Student: What surface does this antibody Fv cover on the endoribonuclease YbeY?

The target sequence is MEILISDRQNNLKIDALSLKELAEFTLVFEEVDNLAELSMVFVDEEEIERLNSQYRGAEEPTDVLSFPLFDKVPQEKTEHLLMLGDVVICPSVARRNALEMRRSLEKELNMLLVHGILHLLGYDHIEPKDEILMKMRQKEILKKFAQSRSDNK

The starting binder is VH: EVQLVESGGGLVQPGGSLRLSCAASGFTNKVQYMHWVRQAPGQGLEWVAYITGKKGDTSYADSVKGRFTISADTSKNTAYLQMNSLRAEDTAVYYCARIGYTEYGGRFFFTSPYWGQGTLVTVSS VL: DIQMTQSPSSLSASVGDRVTITCRASQSMFMTLAWYQQKPGKAPKLLIYSALNLESGVPSRFSGSRSGTDFTLTISSLQPEDFATYYCQQYNIFTFIFTFGQGTKVEIK

Predicted structure:
Amino acid sequence: MEILISDRQNNLKIDALSLKELAEFTLVFEEVDNLAELSMVFVDEEEIERLNSQYRGAEEPTDVLSFPLFDKVPQEKTEHLLMLGDVVICPSVARRNALEMRRSLEKELNMLLVHGILHLLGYDHIEPKDEILMKMRQKEILKKFAQSRSDNK
Amino acid sequence: EVQLVESGGGLVQPGGSLRLSCAASGFTNKVQYMHWVRQAPGQGLEWVAYITGKKGDTSYADSVKGRFTISADTSKNTAYLQMNSLRAEDTAVYYCARIGYTEYGGRFFFTSPYWGQGTLVTVSS
Amino acid sequence: DIQMTQSPSSLSASVGDRVTITCRASQSMFMTLAWYQQKPGKAPKLLIYSALNLESGVPSRFSGSRSGTDFTLTISSLQPEDFATYYCQQYNIFTFIFTFGQGTKVEIK
Repeated sequence: MEILISDRQNNLKIDALSLKELAEFTLVFEEVDNLAELSMVFVDEEEIERLNSQYRGAEEPTDVLSFPLFDKVPQEKTEHLLMLGDVVICPSVARRNALEMRRSLEKELNMLLVHGILHLLGYDHIEPKDEILMKMRQKEILKKFAQSRSDNK
Repeated sequence: EVQLVESGGGLVQPGGSLRLSCAASGFTNKVQYMHWVRQAPGQGLEWVAYITGKKGDTSYADSVKGRFTISADTSKNTAYLQMNSLRAEDTAVYYCARIGYTEYGGRFFFTSPYWGQGTLVTVSS
Repeated sequence: DIQMTQSPSSLSASVGDRVTITCRASQSMFMTLAWYQQKPGKAPKLLIYSALNLESGVPSRFSGSRSGTDFTLTISSLQPEDFATYYCQQYNIFTFIFTFGQGTKVEIK
């Protein structure tokens, strides 16, 4: 299991170790093979606005973008690493949203990362039923992760 | 029905100019900008330029920088390639291609780029 | 300017053979790769997108694989209509640039 990290911004300090642990927890919770690989990328507002304009046609920054390599992750085991894709997060936008929602930045980044990983694994929100399922799974993962860290104190 | 139609190719002398057009129809996503790709006789595919995003971000291959200009008219859903100071090595079939990424259920997939049929540019004295 | 190394540049094979074409990318992050087939006088045709996904209407004898920076197109049982030139194409999600491999000409014996 390989979690690749690229920090392309210097506005905020990122606790990369904690986010890597959350990514690994999420993949284990979702029963993904140990030979899985993904990347998480942190970008500034200008860069994520460029990406959002290119891929979504929006002119404003966004907080997270997900670029899966599969529509559905293959279930057959392989002997080589399976690249799932990239999750791109803007910490500056996440901070603004966290303040608006009365959450810590840490909680907001955790929510965005789990959301992005679930997208890499094939979750979507095309239909309202699918959106509800994805949000429920996201909340469950975050709750279980927080419990696991508290138990290890 | 999704279509890309190139036009404006032809015979031109070295040092001359041509303007290629790529008219797009049938696309439903918000991204309306294009890539140009060329293929010289008997050779491989070479990316030339893109224009994308509402701000009109552009990029060019080193072989054409300073000579070619890509632009778009979003009201006409059309991209253009202005080719100046043409050289014999610019002789090629020029294809336009639309970026294959789309948002689907909150995810961004690289999907089929759409390709035009191509337009021939011949640079010959 | 990201390099793609495509190999071999050409090959000859018989109908029914397994054919393997390889592209090596300079990096593994922020990129995806597509495989195209091109026949003389035609625009390129997409076979495989995002390294592994078969395009709709493409025969199941075509498949893609990825191991780090090594990408492979496989034709499990070569058919007469598979005579063509094959290209890999790298796409960088941050720069929006397409970079093509040099091509592999597949000739049927």

Tutor: It covers a helix bearing target R50, Q54 and Y55, a sheet including L65, F67 and D86, and loops around F70 and I126. Numbering runs sequentially along each chain, not by an antibody scheme. All structures and binding effects here are computed predictions, not laboratory measurements.

Student: What does the first candidate, light-chain Y91P, do?

Tutor: It is predicted to weaken binding, so the start remains the running best. This CDR-L3 tyrosine rests against target Y55 and hydrogen-bonds to it, while proline makes no lasting contact. The binder shifts, and CDR-L1 loses contacts with target L4, S6 and D86. Losing the aromatic ring and hydroxyl probably matters, and proline may also distort the loop.

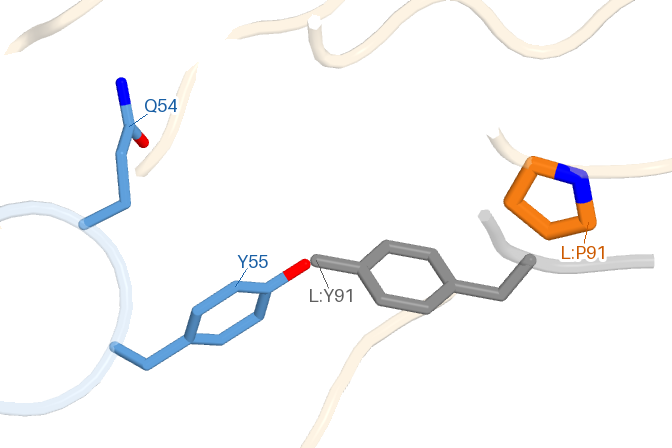
Light-chain Y91P beside target Q54 and Y55, with the old side chain gray, the new one orange and target residues blue. Dashes in these pictures mark polar contacts in a single prediction; the text follows the consensus of the predictions, so the two can differ.

Student: What about heavy-chain V31T together with R107F?

Tutor: The pair is expected to hurt and is dropped. In CDR-H3, R107 forms salt bridges with target D71 and D124, hydrogen-bonds to the D71 backbone, and lies against P68, H119 and G122. Uncharged phenylalanine keeps only P68. In CDR-H1, V31T gives up just glancing contacts, so losing arginine is the likelier cause, though neither mutation is tested alone.

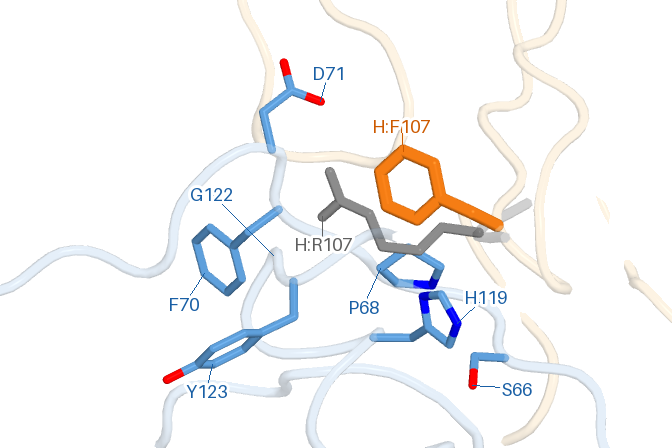
Heavy-chain R107F among target residues including P68, D71, H119 and G122.

Student: And heavy-chain D57Y?

Tutor: Predicted binding is about the same, so aspartate stays. This CDR-H2 residue only grazes target R50, whereas tyrosine settles against S53 and Q54. Other contacts appear, but light-chain F30 loses its backbone hydrogen bond to target D86. The gains and losses may cancel.

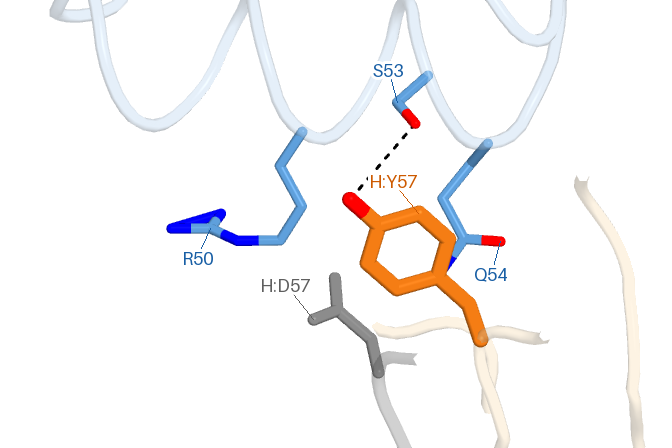
Heavy-chain D57Y with target R50, S53 and Q54.

Student: How does heavy-chain F110N with light-chain F30H fare?

Tutor: This candidate is predicted to strengthen binding and becomes the running best. In CDR-L1, F30 leans on target S6 and V41, with its backbone hydrogen-bonded to D86. Histidine gives up that packing and hydrogen-bonds to D86, so a polar ring may suit this acidic neighbour. Heavy-chain position 110, in CDR-H3, has no stable target contact before or after, but could influence loop shape. The credit cannot be divided.

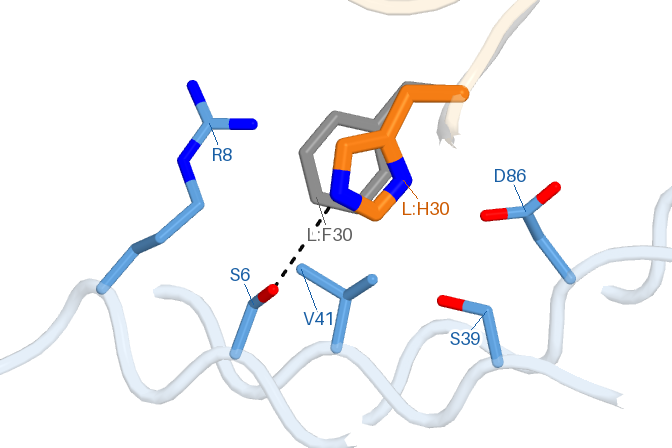
Light-chain F30H near target S6, V41 and D86.

Student: Building on that, what about light-chain I93F and F94L?

Tutor: They are predicted to weaken binding greatly, and neither is kept. In CDR-L3, the new F93 retains contacts with target Y55 and F67 but loses D86. The smaller L94 still reaches target R8, R50 and L51, but no longer V41 or V88. Leucine may underfill that hydrophobic patch, although either mutation could be responsible.

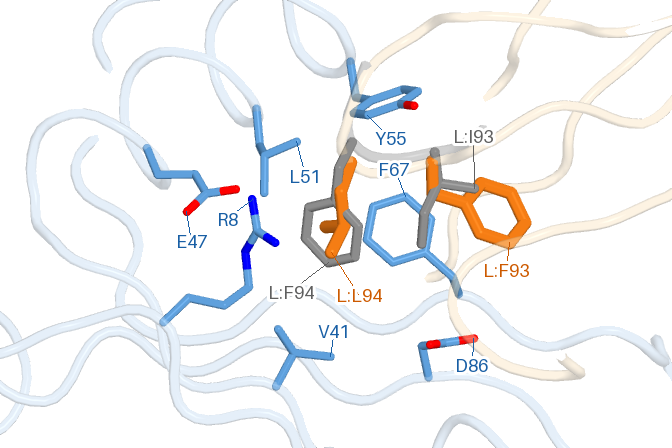
Light-chain I93F and F94L with target residues including V41, L51, F67 and D86.

Student: What happens with light-chain M29V?

Tutor: Little change is expected, and methionine remains. It lies against target L4, which the shorter valine hardly reaches, suggesting that this CDR-L1 contact contributes little.

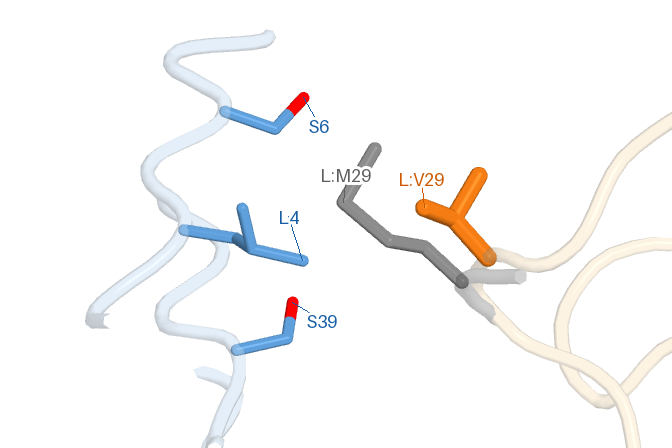
Light-chain M29V near target L4, S6 and S39.

Student: And heavy-chain Y33N?

Tutor: That is expected to help, and it joins the running best. The CDR-H1 tyrosine presses on target Q54, while asparagine merely brushes it. Meanwhile, heavy-chain Y101 gains a hydrogen bond to target Q54, and the heavy-chain G105 backbone gains one to target H119. Removing a bulky ring may let CDR-H3 settle better.

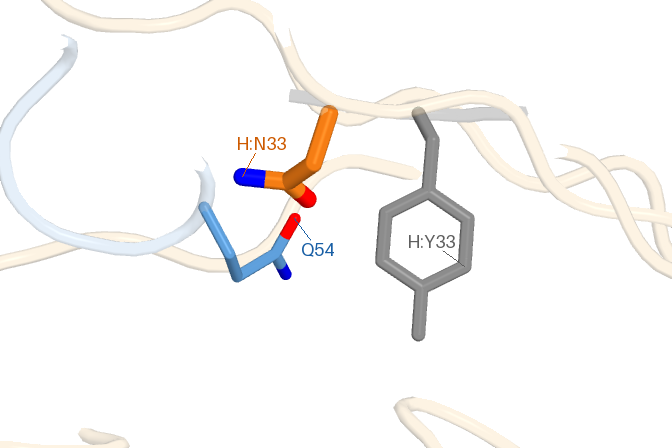
Heavy-chain Y33N beside target Q54.

Student: What does heavy-chain F108I do?

Tutor: It is predicted to strengthen binding and is carried forward. Both CDR-H3 residues touch target Y55 and F67 and hydrogen-bond backbone to backbone with S66, but isoleucine adds L65 in this setting. Its branched shape may fit that hydrophobic surface better. Other contacts rearrange too: heavy-chain V31 and E103 now rest against target R56, while the hydrogen bonds gained with Y33N disappear.

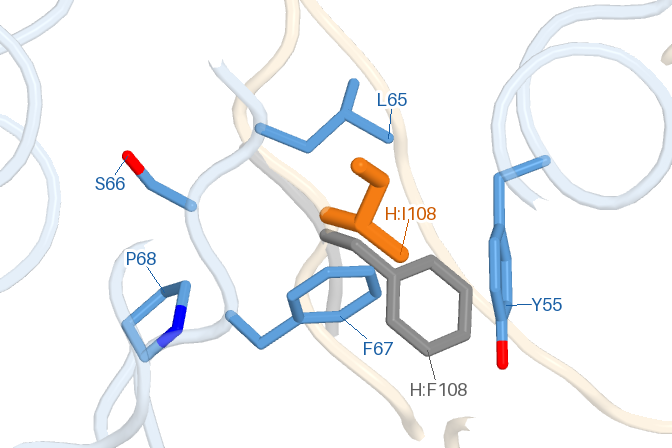
Heavy-chain F108I with target Y55, L65, S66 and F67.

Student: How about reversing a charge with heavy-chain E103R?

Tutor: Predicted binding hardly moves, so the running best stands. The CDR-H3 glutamate packs and forms a salt bridge with target R56, whereas arginine finds no steady partner. Heavy-chain Y101 gains packing with target Q54, R56 and G57, which may compensate.

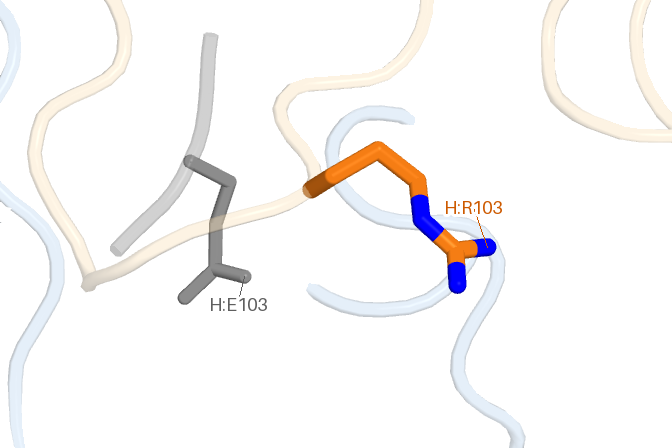
Heavy-chain E103R, with the old binder laid onto the new pose and no target residue close enough to draw.

Student: What about heavy-chain Y104L plus light-chain Y91V?

Tutor: Together they are expected to hurt badly and are discarded. In CDR-H3, Y104 sits against target I126, which leucine only skims. Light-chain Y91 packs against target Y55 and hydrogen-bonds to Q54 and Y55, and valine loses all of that. This echoes Y91P and suggests that the light-chain tyrosine matters, but its share of the loss is unknown.

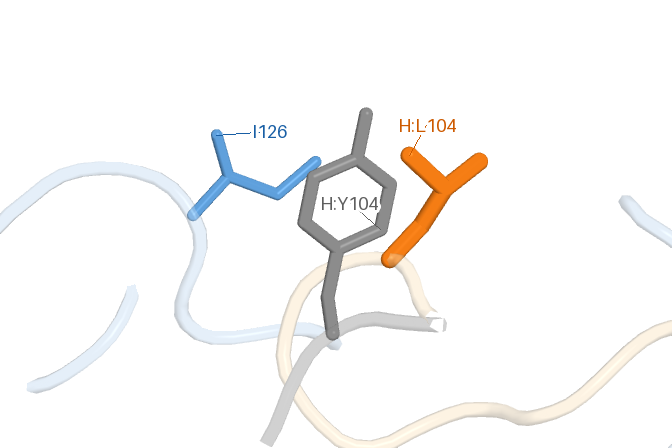
Heavy-chain Y104L beside target I126.

Student: And heavy-chain D57E?

Tutor: The prediction is essentially neutral, and the mutation is not adopted. By now D57 has a salt bridge with target R50. The longer glutamate preserves it and adds packing. Since tyrosine is also tolerated in the earlier setting, this position seems permissive.

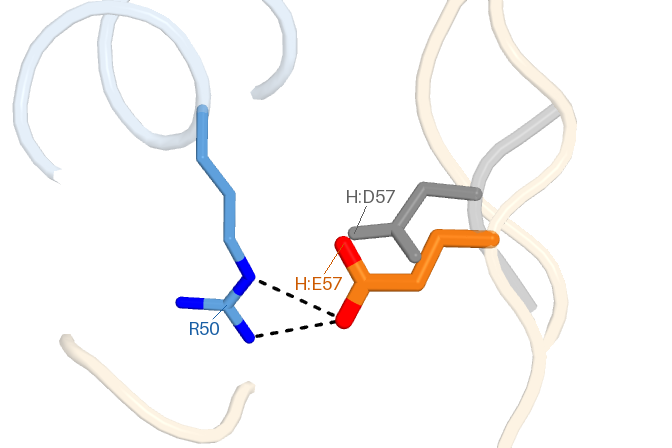
Heavy-chain D57E beside target R50.

Student: What comes of heavy-chain T52S with G53T?

Tutor: No real change in binding is expected, so neither is retained. In CDR-H2, T52 packs against and hydrogen-bonds to target Q54, which serine scarcely meets, and position 53 loses its faint contacts. Heavy-chain Y50 picks up a hydrogen bond to target Q54, perhaps standing in for threonine.

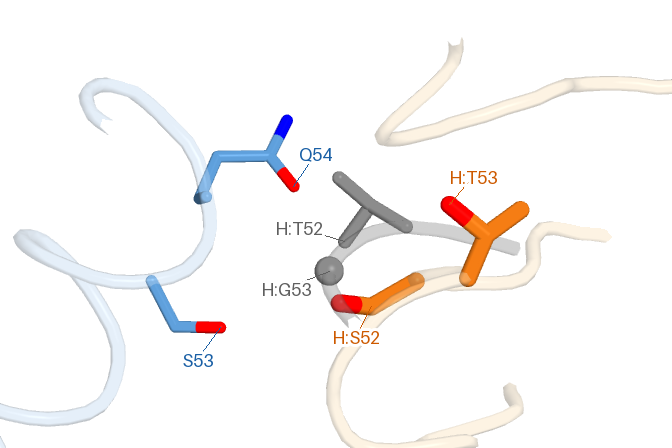
Heavy-chain T52S and G53T near target S53 and Q54.

Student: How does heavy-chain E103K compare with the running best?

Tutor: It comes out about level in predicted binding, and glutamate stays. Like arginine, lysine loses the salt bridge with target R56 while heavy-chain Y101 gains packing nearby. Both reversals suggest that this bridge is dispensable.

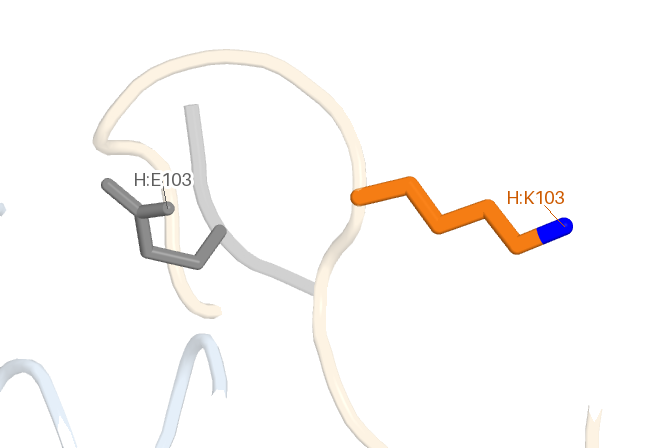
Heavy-chain E103K, with the old binder overlaid on the new pose and no target residue near enough to show.

Student: And heavy-chain Y101M?

Tutor: Binding is predicted to stay much the same, so tyrosine remains. Methionine keeps this CDR-H3 position against target Y55 but loses the hydrogen bonds to the Q54 and Y55 backbone. Hydrophobic contact may suffice, or new CDR-L2 contacts with target L69 may offset the loss.

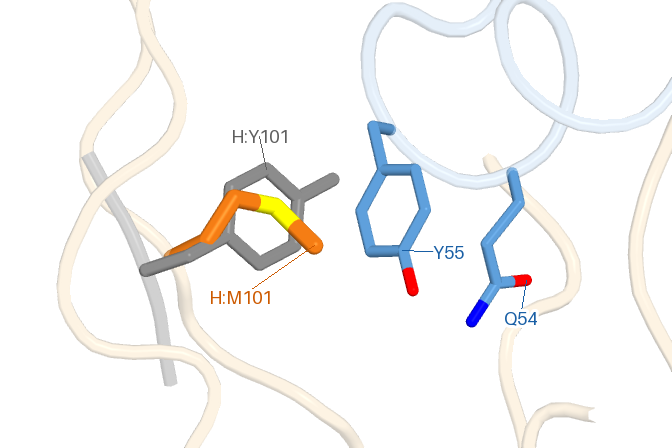
Heavy-chain Y101M with target Q54 and Y55.

Student: Which design is best overall?

Tutor: The one carrying heavy-chain Y33N, F108I and F110N with light-chain F30H. It is predicted to bind far better than the start, with a confidently modelled interface.

Its sequence is VH: EVQLVESGGGLVQPGGSLRLSCAASGFTNKVQNMHWVRQAPGQGLEWVAYITGKKGDTSYADSVKGRFTISADTSKNTAYLQMNSLRAEDTAVYYCARIGYTEYGGRIFNTSPYWGQGTLVTVSS VL: DIQMTQSPSSLSASVGDRVTITCRASQSMHMTLAWYQQKPGKAPKLLIYSALNLESGVPSRFSGSRSGTDFTLTISSLQPEDFATYYCQQYNIFTFIFTFGQGTKVEIK

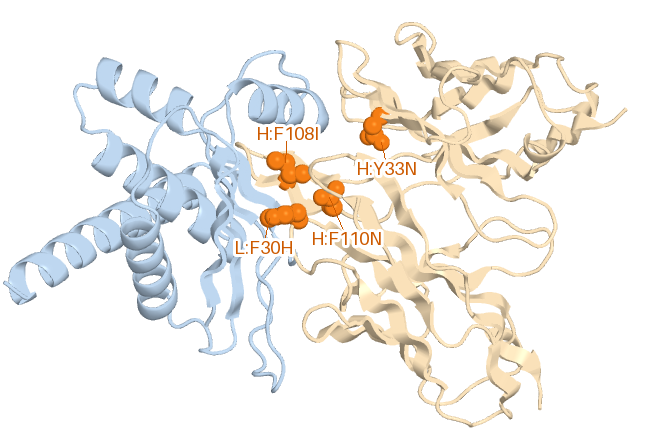
The whole final complex, with the target pale blue, the binder pale orange and side chains that differ from the start as orange spheres.

Student: So what does this target want from a binder?

Tutor: The predictions favor hydrophobic coverage around target L51, Y55 and F67. In CDR-L3, that means a hydrogen-bonding aromatic at light-chain Y91, with branched I93 and aromatic F94. Neighbouring F96 also packs there, though it is never varied. In CDR-H3, they favor isoleucine over phenylalanine at heavy-chain 108 and, judging from paired mutations, positive R107 facing target D71 and aromatic Y104 against target I126.

They also favor the smaller, polar asparagine at heavy-chain 33, and light-chain H30 facing target D86 in combination with heavy-chain N110. Heavy-chain 57, 101 and 103 and light-chain 29 appear more forgiving, so an extra contact there need not bring a gain. The changes to avoid, on these predictions, are stripping the ring from light-chain Y91, reshaping the light-chain I93 and F94 pair and, probably, removing the charge of heavy-chain R107.